# Fitting a helical minibinder to a Sel1 repeat protein

Our target is a Sel1 repeat family protein from Shewanella, or possibly one domain of it. The site is a mostly helical surface, where aromatic and aliphatic side chains lie among charged ones.

Here is the target: MLTLGRESFTKNPKLVVELAIKFIKYRDISEYYYLLAIGYFDLENETLFRKYLNVAAEMGNEEAISFKKGIDETERKISSK

And here is our starting binder, 68 residues long: MSPRARARRIARYLVRMARIVPREERRGFLPDLTAQTKELLEIANGPENTLPEEEIRRIVEEVLEEEQ

A model of the two together, with the target as the first chain:
Amino acid sequence: MLTLGRESFTKNPKLVVELAIKFIKYRDISEYYYLLAIGYFDLENETLFRKYLNVAAEMGNEEAISFKKGIDETERKISSK
Amino acid sequence: MSPRARARRIARYLVRMARIVPREERRGFLPDLTAQTKELLEIANGPENTLPEEEIRRIVEEVLEEEQ
């Protein structure tokens, strides 16, 4: 309770993942794949985060495209210094 | 997710990428890591659910110390 005081739905990333998977079966849209990616990001599952981030970006999801660019830009800056 | 909690997760992810840099040089990336954490937070949470940049900077500093 104390650690979950003012916490929102996103404090339970397993539930986020489960719901996104269910909703994809009814409607295959990029927003659900982006939600799935963010859920796995919060679970610190890098492999599935990158997998579904890439899927959402390939489908044209603007948030996923921007998030991927931000990560790639950070990686580039680190590698060039 | 609250903006503080997500900012911390973003910062941890980016700081862990910086592990390829020698430990004593990582703090030199604080401005870049702060700017990128801010940008990713805005994407994930939306523009109305963000944090002031100075607070994000403090979070990144804390994460840098934790990951040493």
């Amino acid at each position: 309770m104390l650690t979950l005081g003012r916490e929102s739905f996103t404090k339970n990333p397993k539930l986020v993942v489960e719901l996104a998977i269910k909703f994809i079966k009814y409607r295959d849209i990029s927003e659900y794949y982006y939600l799935l990616a963010i859920g796995y990001f919060d679970l610190e599952n890098e492999t599935l985060f990158r997998k579904y981030l890439n899927v959402a970006a390939e489908m044209g999801n603007e948030e996923a495209i921007s998030f991927k660019k931000g990560i790639d830009e950070t990686e580039r800056k680190i590698s060039s210094k | 997710m609250s903006p503080r909690a997500r900012a911390r997760r973003i910062a941890r992810y980016l700081v862990r990428m910086a592990r390829i840099v020698p430990r004593e040089e990582r703090r030199g990336f604080l401005p870049d890591l702060t700017a990128q954490t801010k940008e990713l937070l805005e994407i994930a949470n939306g523009p109305e659910n963000t944090l002031p940049e100075e607070e994000i900077r403090r979070i990144v500093e804390e994460v840098l110390e934790e990951e040493q």

All the structures and binding effects we discuss are computed, and none is measured.

At the start, the binder's first helix sets Y13 against target F41, E46, F49 and I71, while its arginines reach target D42 and E44. The second helix runs along the target from E63 to K81. Each variant makes substitutions in the best binder so far, which we call the reference.

## Y to W at position 13, F to W at position 29

This variant brings a large predicted loss. In the reference, binder Y13 occupies that largely hydrophobic patch, and binder F29 meets target I78 and K81. With both tryptophans, the binder cannot be placed reliably. The rings may be too big, but we cannot say which one matters.

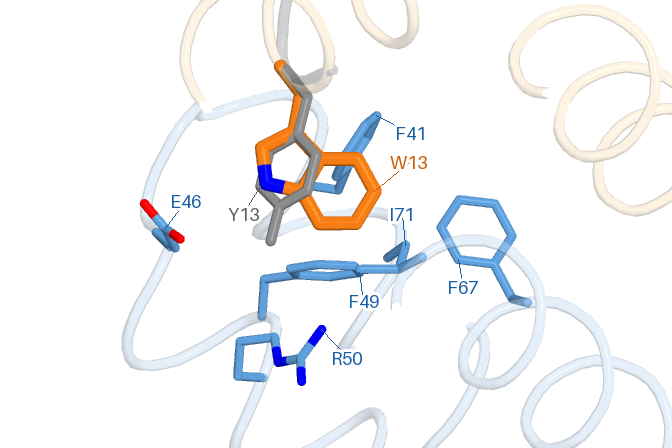
Y to W at position 13, overlaid on the reference pose, with the old side chain gray, the new one orange, and target residues including F41, F49 and I71 blue. Throughout, dashed lines are the polar contacts of just the one model drawn; the text goes by what most predictions agree on, which may be fewer bonds.

## Y to F at position 13, E to Y at position 39

Predicted affinity increases, and this becomes our reference. Binder F13 keeps the tyrosine's partners, so the hydroxyl looks dispensable. On the second helix, binder E39 sits near the similarly charged target E73, whereas Y39 lies against target S66 and G70. Trading repulsion for packing is a plausible explanation, though either substitution could contribute.

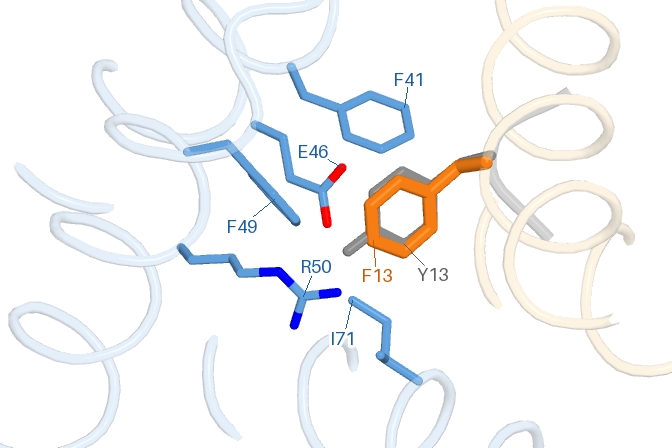
Y to F at position 13, among target F41, E46, F49 and I71.

## R to T at position 6, D to L at position 32

Computed binding goes down sharply. We give up a salt bridge on each helix, binder R6 to target D42 and binder D32 to target K77, and no dependable complex emerges to separate their effects.

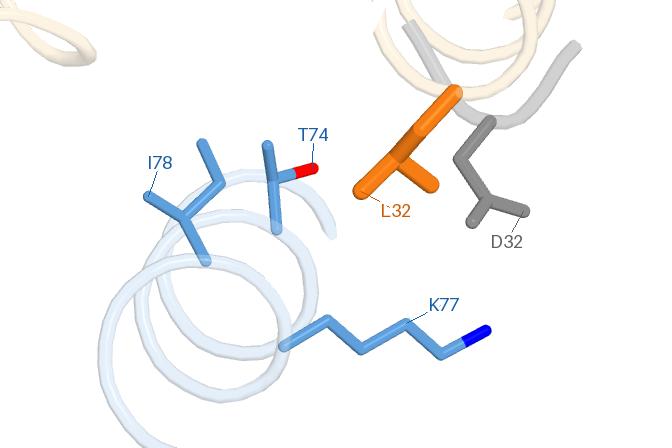
D to L at position 32, beside target T74, K77 and I78.

## R to E at position 9, A to L at position 18

This pair ranks far worse, and its placement is uncertain. In the reference, binder R9 hydrogen-bonds to the backbone of target D42 and pairs with target E44, so a glutamate there probably meets repulsion. Farther along the first helix, the leucine replaces an alanine touching target I78.

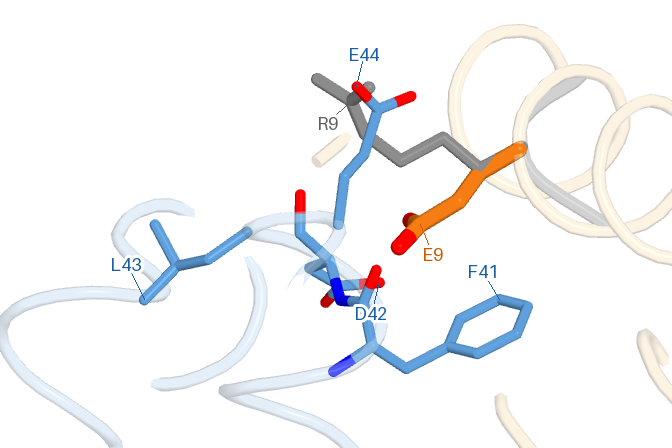
R to E at position 9, overlaid on the reference pose near target D42 and E44.

## I to V at position 10, Y to Q at position 39

The variant is predicted to bind more weakly. Binder V10 still reaches target F41, with one carbon fewer. Binder Q39 loses the tyrosine's contact with target S66 and G70 and only grazes E73. Both substitutions may leave less surface buried.

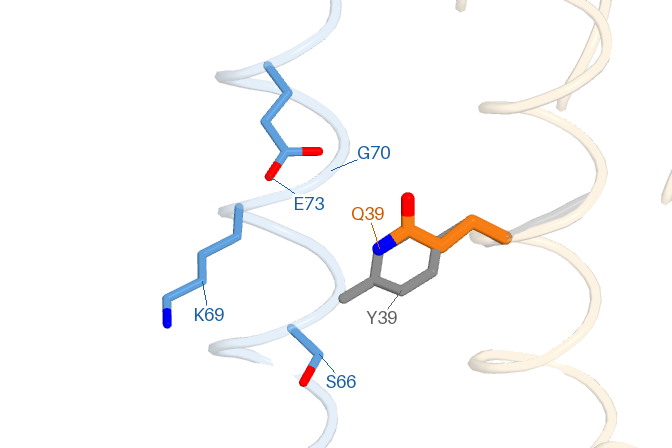
Y to Q at position 39, near target S66, G70 and E73.

## R to Q at position 6, F to M at position 29

Predicted affinity decreases steeply, leaving no trustworthy arrangement to inspect. Glutamine cannot keep the salt bridge to target D42, and methionine replaces the ring against target I78 and K81 with a flexible chain. Either could be costly.

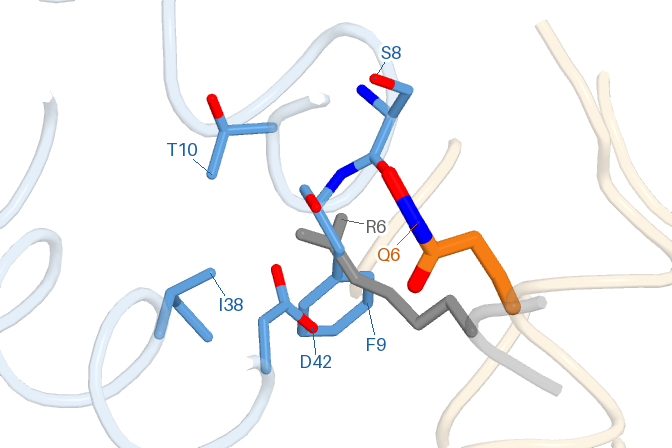
R to Q at position 6, near target F9, T10 and D42.

## F to L at position 13, L to S at position 14

Here we get a large predicted loss. The reference uses these first-helix neighbours to cover the target's F41 and F49 patch and its T74. Shrinking one and making the other polar probably strips away hydrophobic contact, although the variant's structure is too uncertain to confirm it.

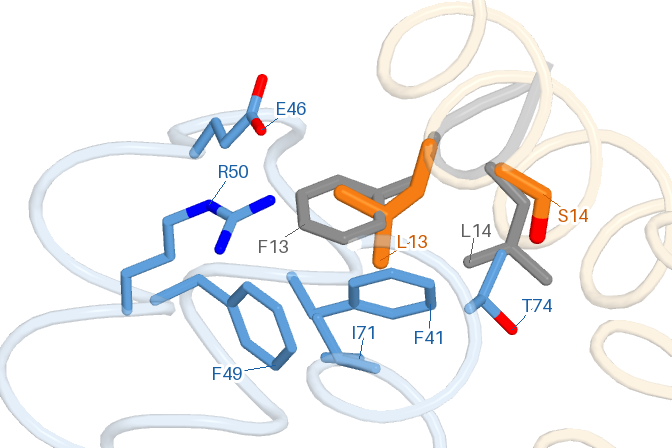
F to L at position 13 and L to S at position 14, facing target F41, F49, I71 and T74.

## D to L at position 32, A to I at position 44

Computed binding goes up substantially, and we carry both forward. Late in the second helix, binder A44 only brushes target Y34 and F67. Isoleucine reaches target I38 and F67, with a backbone hydrogen bond to target R6. Binder L32 loses the salt bridge but stays against target K77, whose long side chain offers hydrocarbon surface. Binder R9 and Q36 also gain packing against target F41 and T74, respectively. Filling space at position 44 is an attractive explanation, but that substitution is never tested alone.

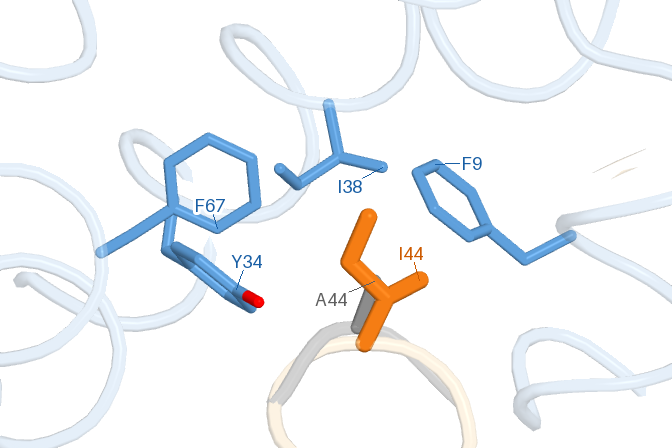
A to I at position 44, among target F9, Y34, I38 and F67.

## R to V at position 6, L to I at position 40

Predicted affinity is essentially unchanged, so the reference stays. Binder V6 touches target F9, and binder I40 keeps the leucine's contact with target F67. Binder M1 loses a backbone hydrogen bond to target T10. Notice that binder R9 takes over the salt bridge to target D42, which may cushion the removal of binder R6.

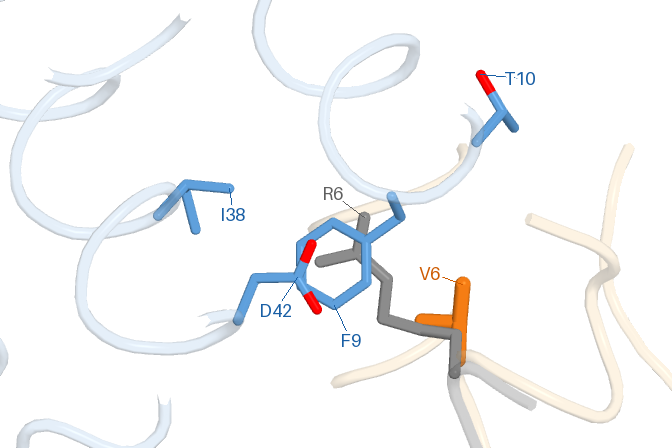
R to V at position 6, beside target F9, T10, I38 and D42.

## L to A at position 14, G to P at position 46

The result ranks far worse, with no reliable binding geometry. Alanine shortens the side chain resting on target T74. The loop glycine hardly reaches target R6, so any cost from proline may come from restricting the backbone.

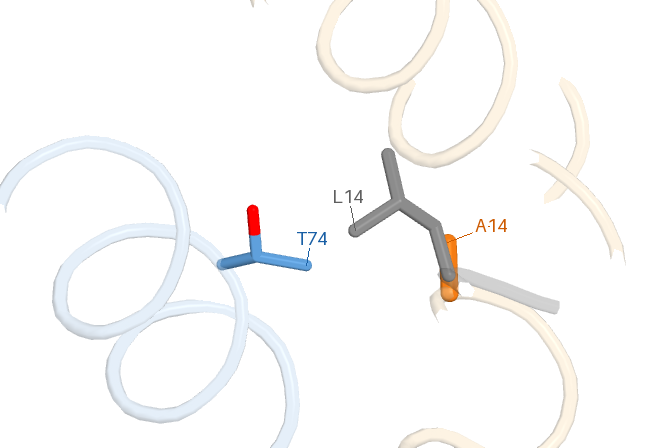
L to A at position 14, opposite target T74.

## M to W at position 17, G to E at position 46

This variant is predicted to bind much more weakly. On the first helix, binder M17 spans target I71, T74 and E75, but tryptophan retains only E75, suggesting that a flexible chain fits better. The new loop glutamate finds no lasting partner. Added contacts, from binder R16 to target E46 and binder I20 to target S79, do not compensate.

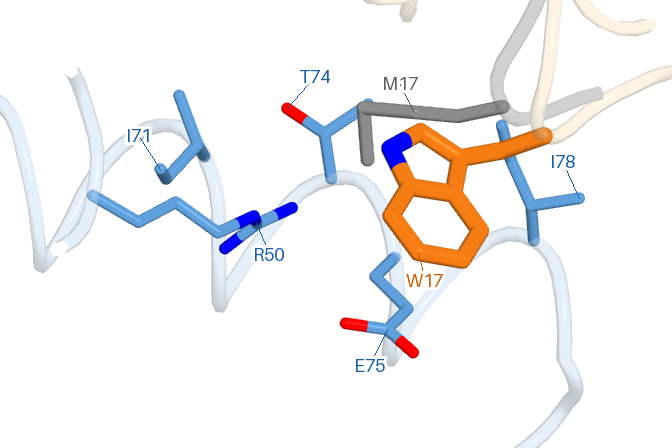
M to W at position 17, near target I71, T74 and E75.

## I to N at position 43, I to Y at position 44

Computed binding goes down a long way. Binder N43 keeps target F67 but trades packing against E63 and S66 for a hydrogen bond to S66, which binder Y39 now bonds to as well. Binder Y44 retains the isoleucine's contacts and adds a hydrogen bond to target D42. The contacts alone do not explain so large a drop. Perhaps the new bonds fail to repay the cost of taking polar groups out of water.

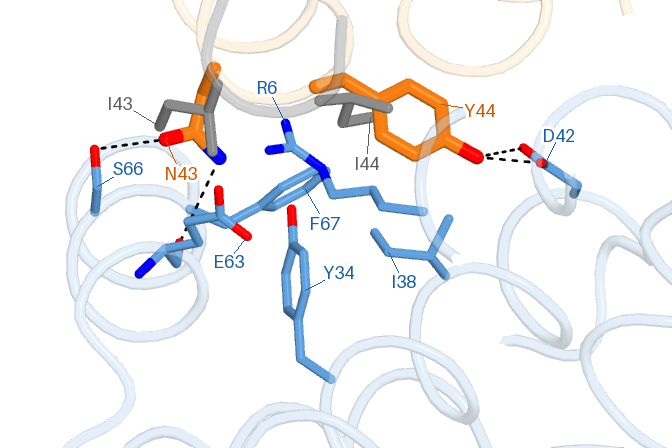
I to N at position 43 and I to Y at position 44, with target I38, D42, E63, S66 and F67.

## R to D at position 6, A to L at position 18

We get a predicted gain, and a new reference. Binder D6 forms a salt bridge with the target's own R6, while binder R9 pairs with target D42. Binder L18 rests against target I78, which the alanine by now scarcely reaches, and binder M17 joins it there.

There are costs. Binder D6 lies near target D42, and binder R9 near target R6, both like-charge pairings. Binder M1 loses a backbone-to-backbone bond with target T10, and binder R9 and I44 lose packing against target E44 and I38, respectively. The new contacts apparently outweigh all this, though we cannot divide the credit.

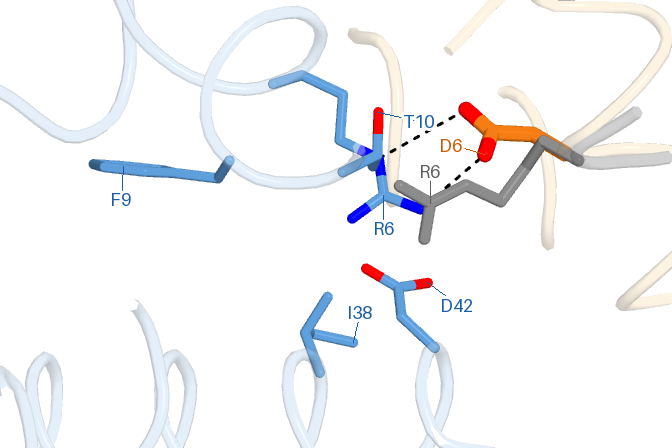
R to D at binder position 6, near target R6, T10 and D42.

## R to N at position 9, L to R at position 18

Predicted affinity decreases greatly, and the model settles on no clear complex. Asparagine lacks the charge and reach that binder R9 uses at target D42 and F41, while the new arginine puts charge where leucine meets the hydrophobic target I78. Both are plausible penalties.

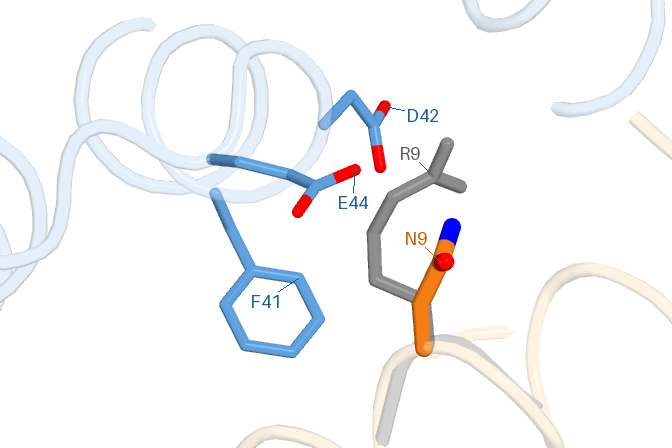
R to N at position 9, overlaid on the reference pose beside target F41, D42 and E44.

## M to I at position 1, I to F at position 10

This combination ranks far worse and cannot be positioned with confidence. Binder M1 makes a backbone hydrogen bond to target T10, which says little about its side chain. Binder I10 already touches target F41, so a phenylalanine may crowd it.

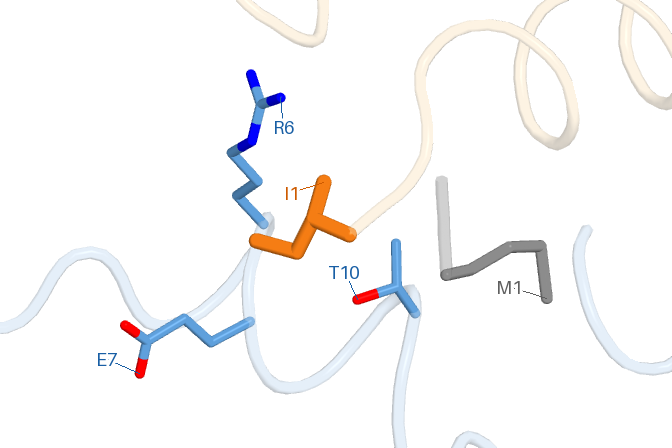
M to I at position 1, near target R6, E7 and T10.

## Y to E at position 39, L to A at position 40

The predicted loss is large, with no convincing placement. In the reference, binder Y39 covers target S66 and G70 and hydrogen-bonds to the S66 backbone, while binder L40 meets target F67. The substitutions probably thin this packing and may restore repulsion with target E73.

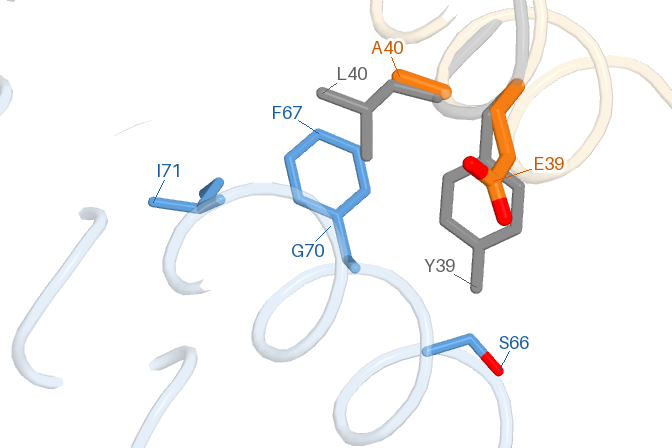
Y to E at position 39 and L to A at position 40, overlaid on the reference pose by target S66, F67 and G70.

## What this target wants from a binder

Our best design overall is: MSPRADARRIARFLVRMLRIVPREERRGFLPLLTAQTKYLLEIINGPENTLPEEEIRRIVEEVLEEEQ

It carries D6, F13, L18, L32, Y39 and I44, ranks far better than the start, and has a confidently predicted interface. Both L18 and L32 also appear in variants with large predicted losses, so a poor pair need not condemn each member.

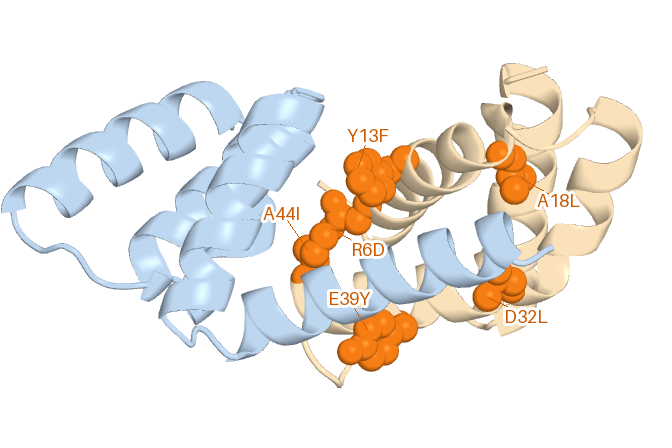
The whole final complex, with the target pale blue, the binder pale orange, and side chains that differ from the start as orange spheres.

So what do the predictions favor? On the binder's first helix, they favor I10 and F13 around target F41, with L14, a flexible M17 and L18 along target T74 to I78. On the second, they favor F29 and L32 by target I78 and K77, Y39 over target S66 and G70, and aliphatic residues at 40, 43 and 44 around target F67. Among the charges, they favor arginine at binder position 9 near target D42, and accommodate aspartate at 6 facing target R6.

Because the substitutions come in pairs, the warnings remain inferences. The predictions argue against oversized rings at binder positions 10, 13, 17 and 29, against trimming 14 or 40, and against trading hydrophobic packing for polar groups, even when new hydrogen bonds appear.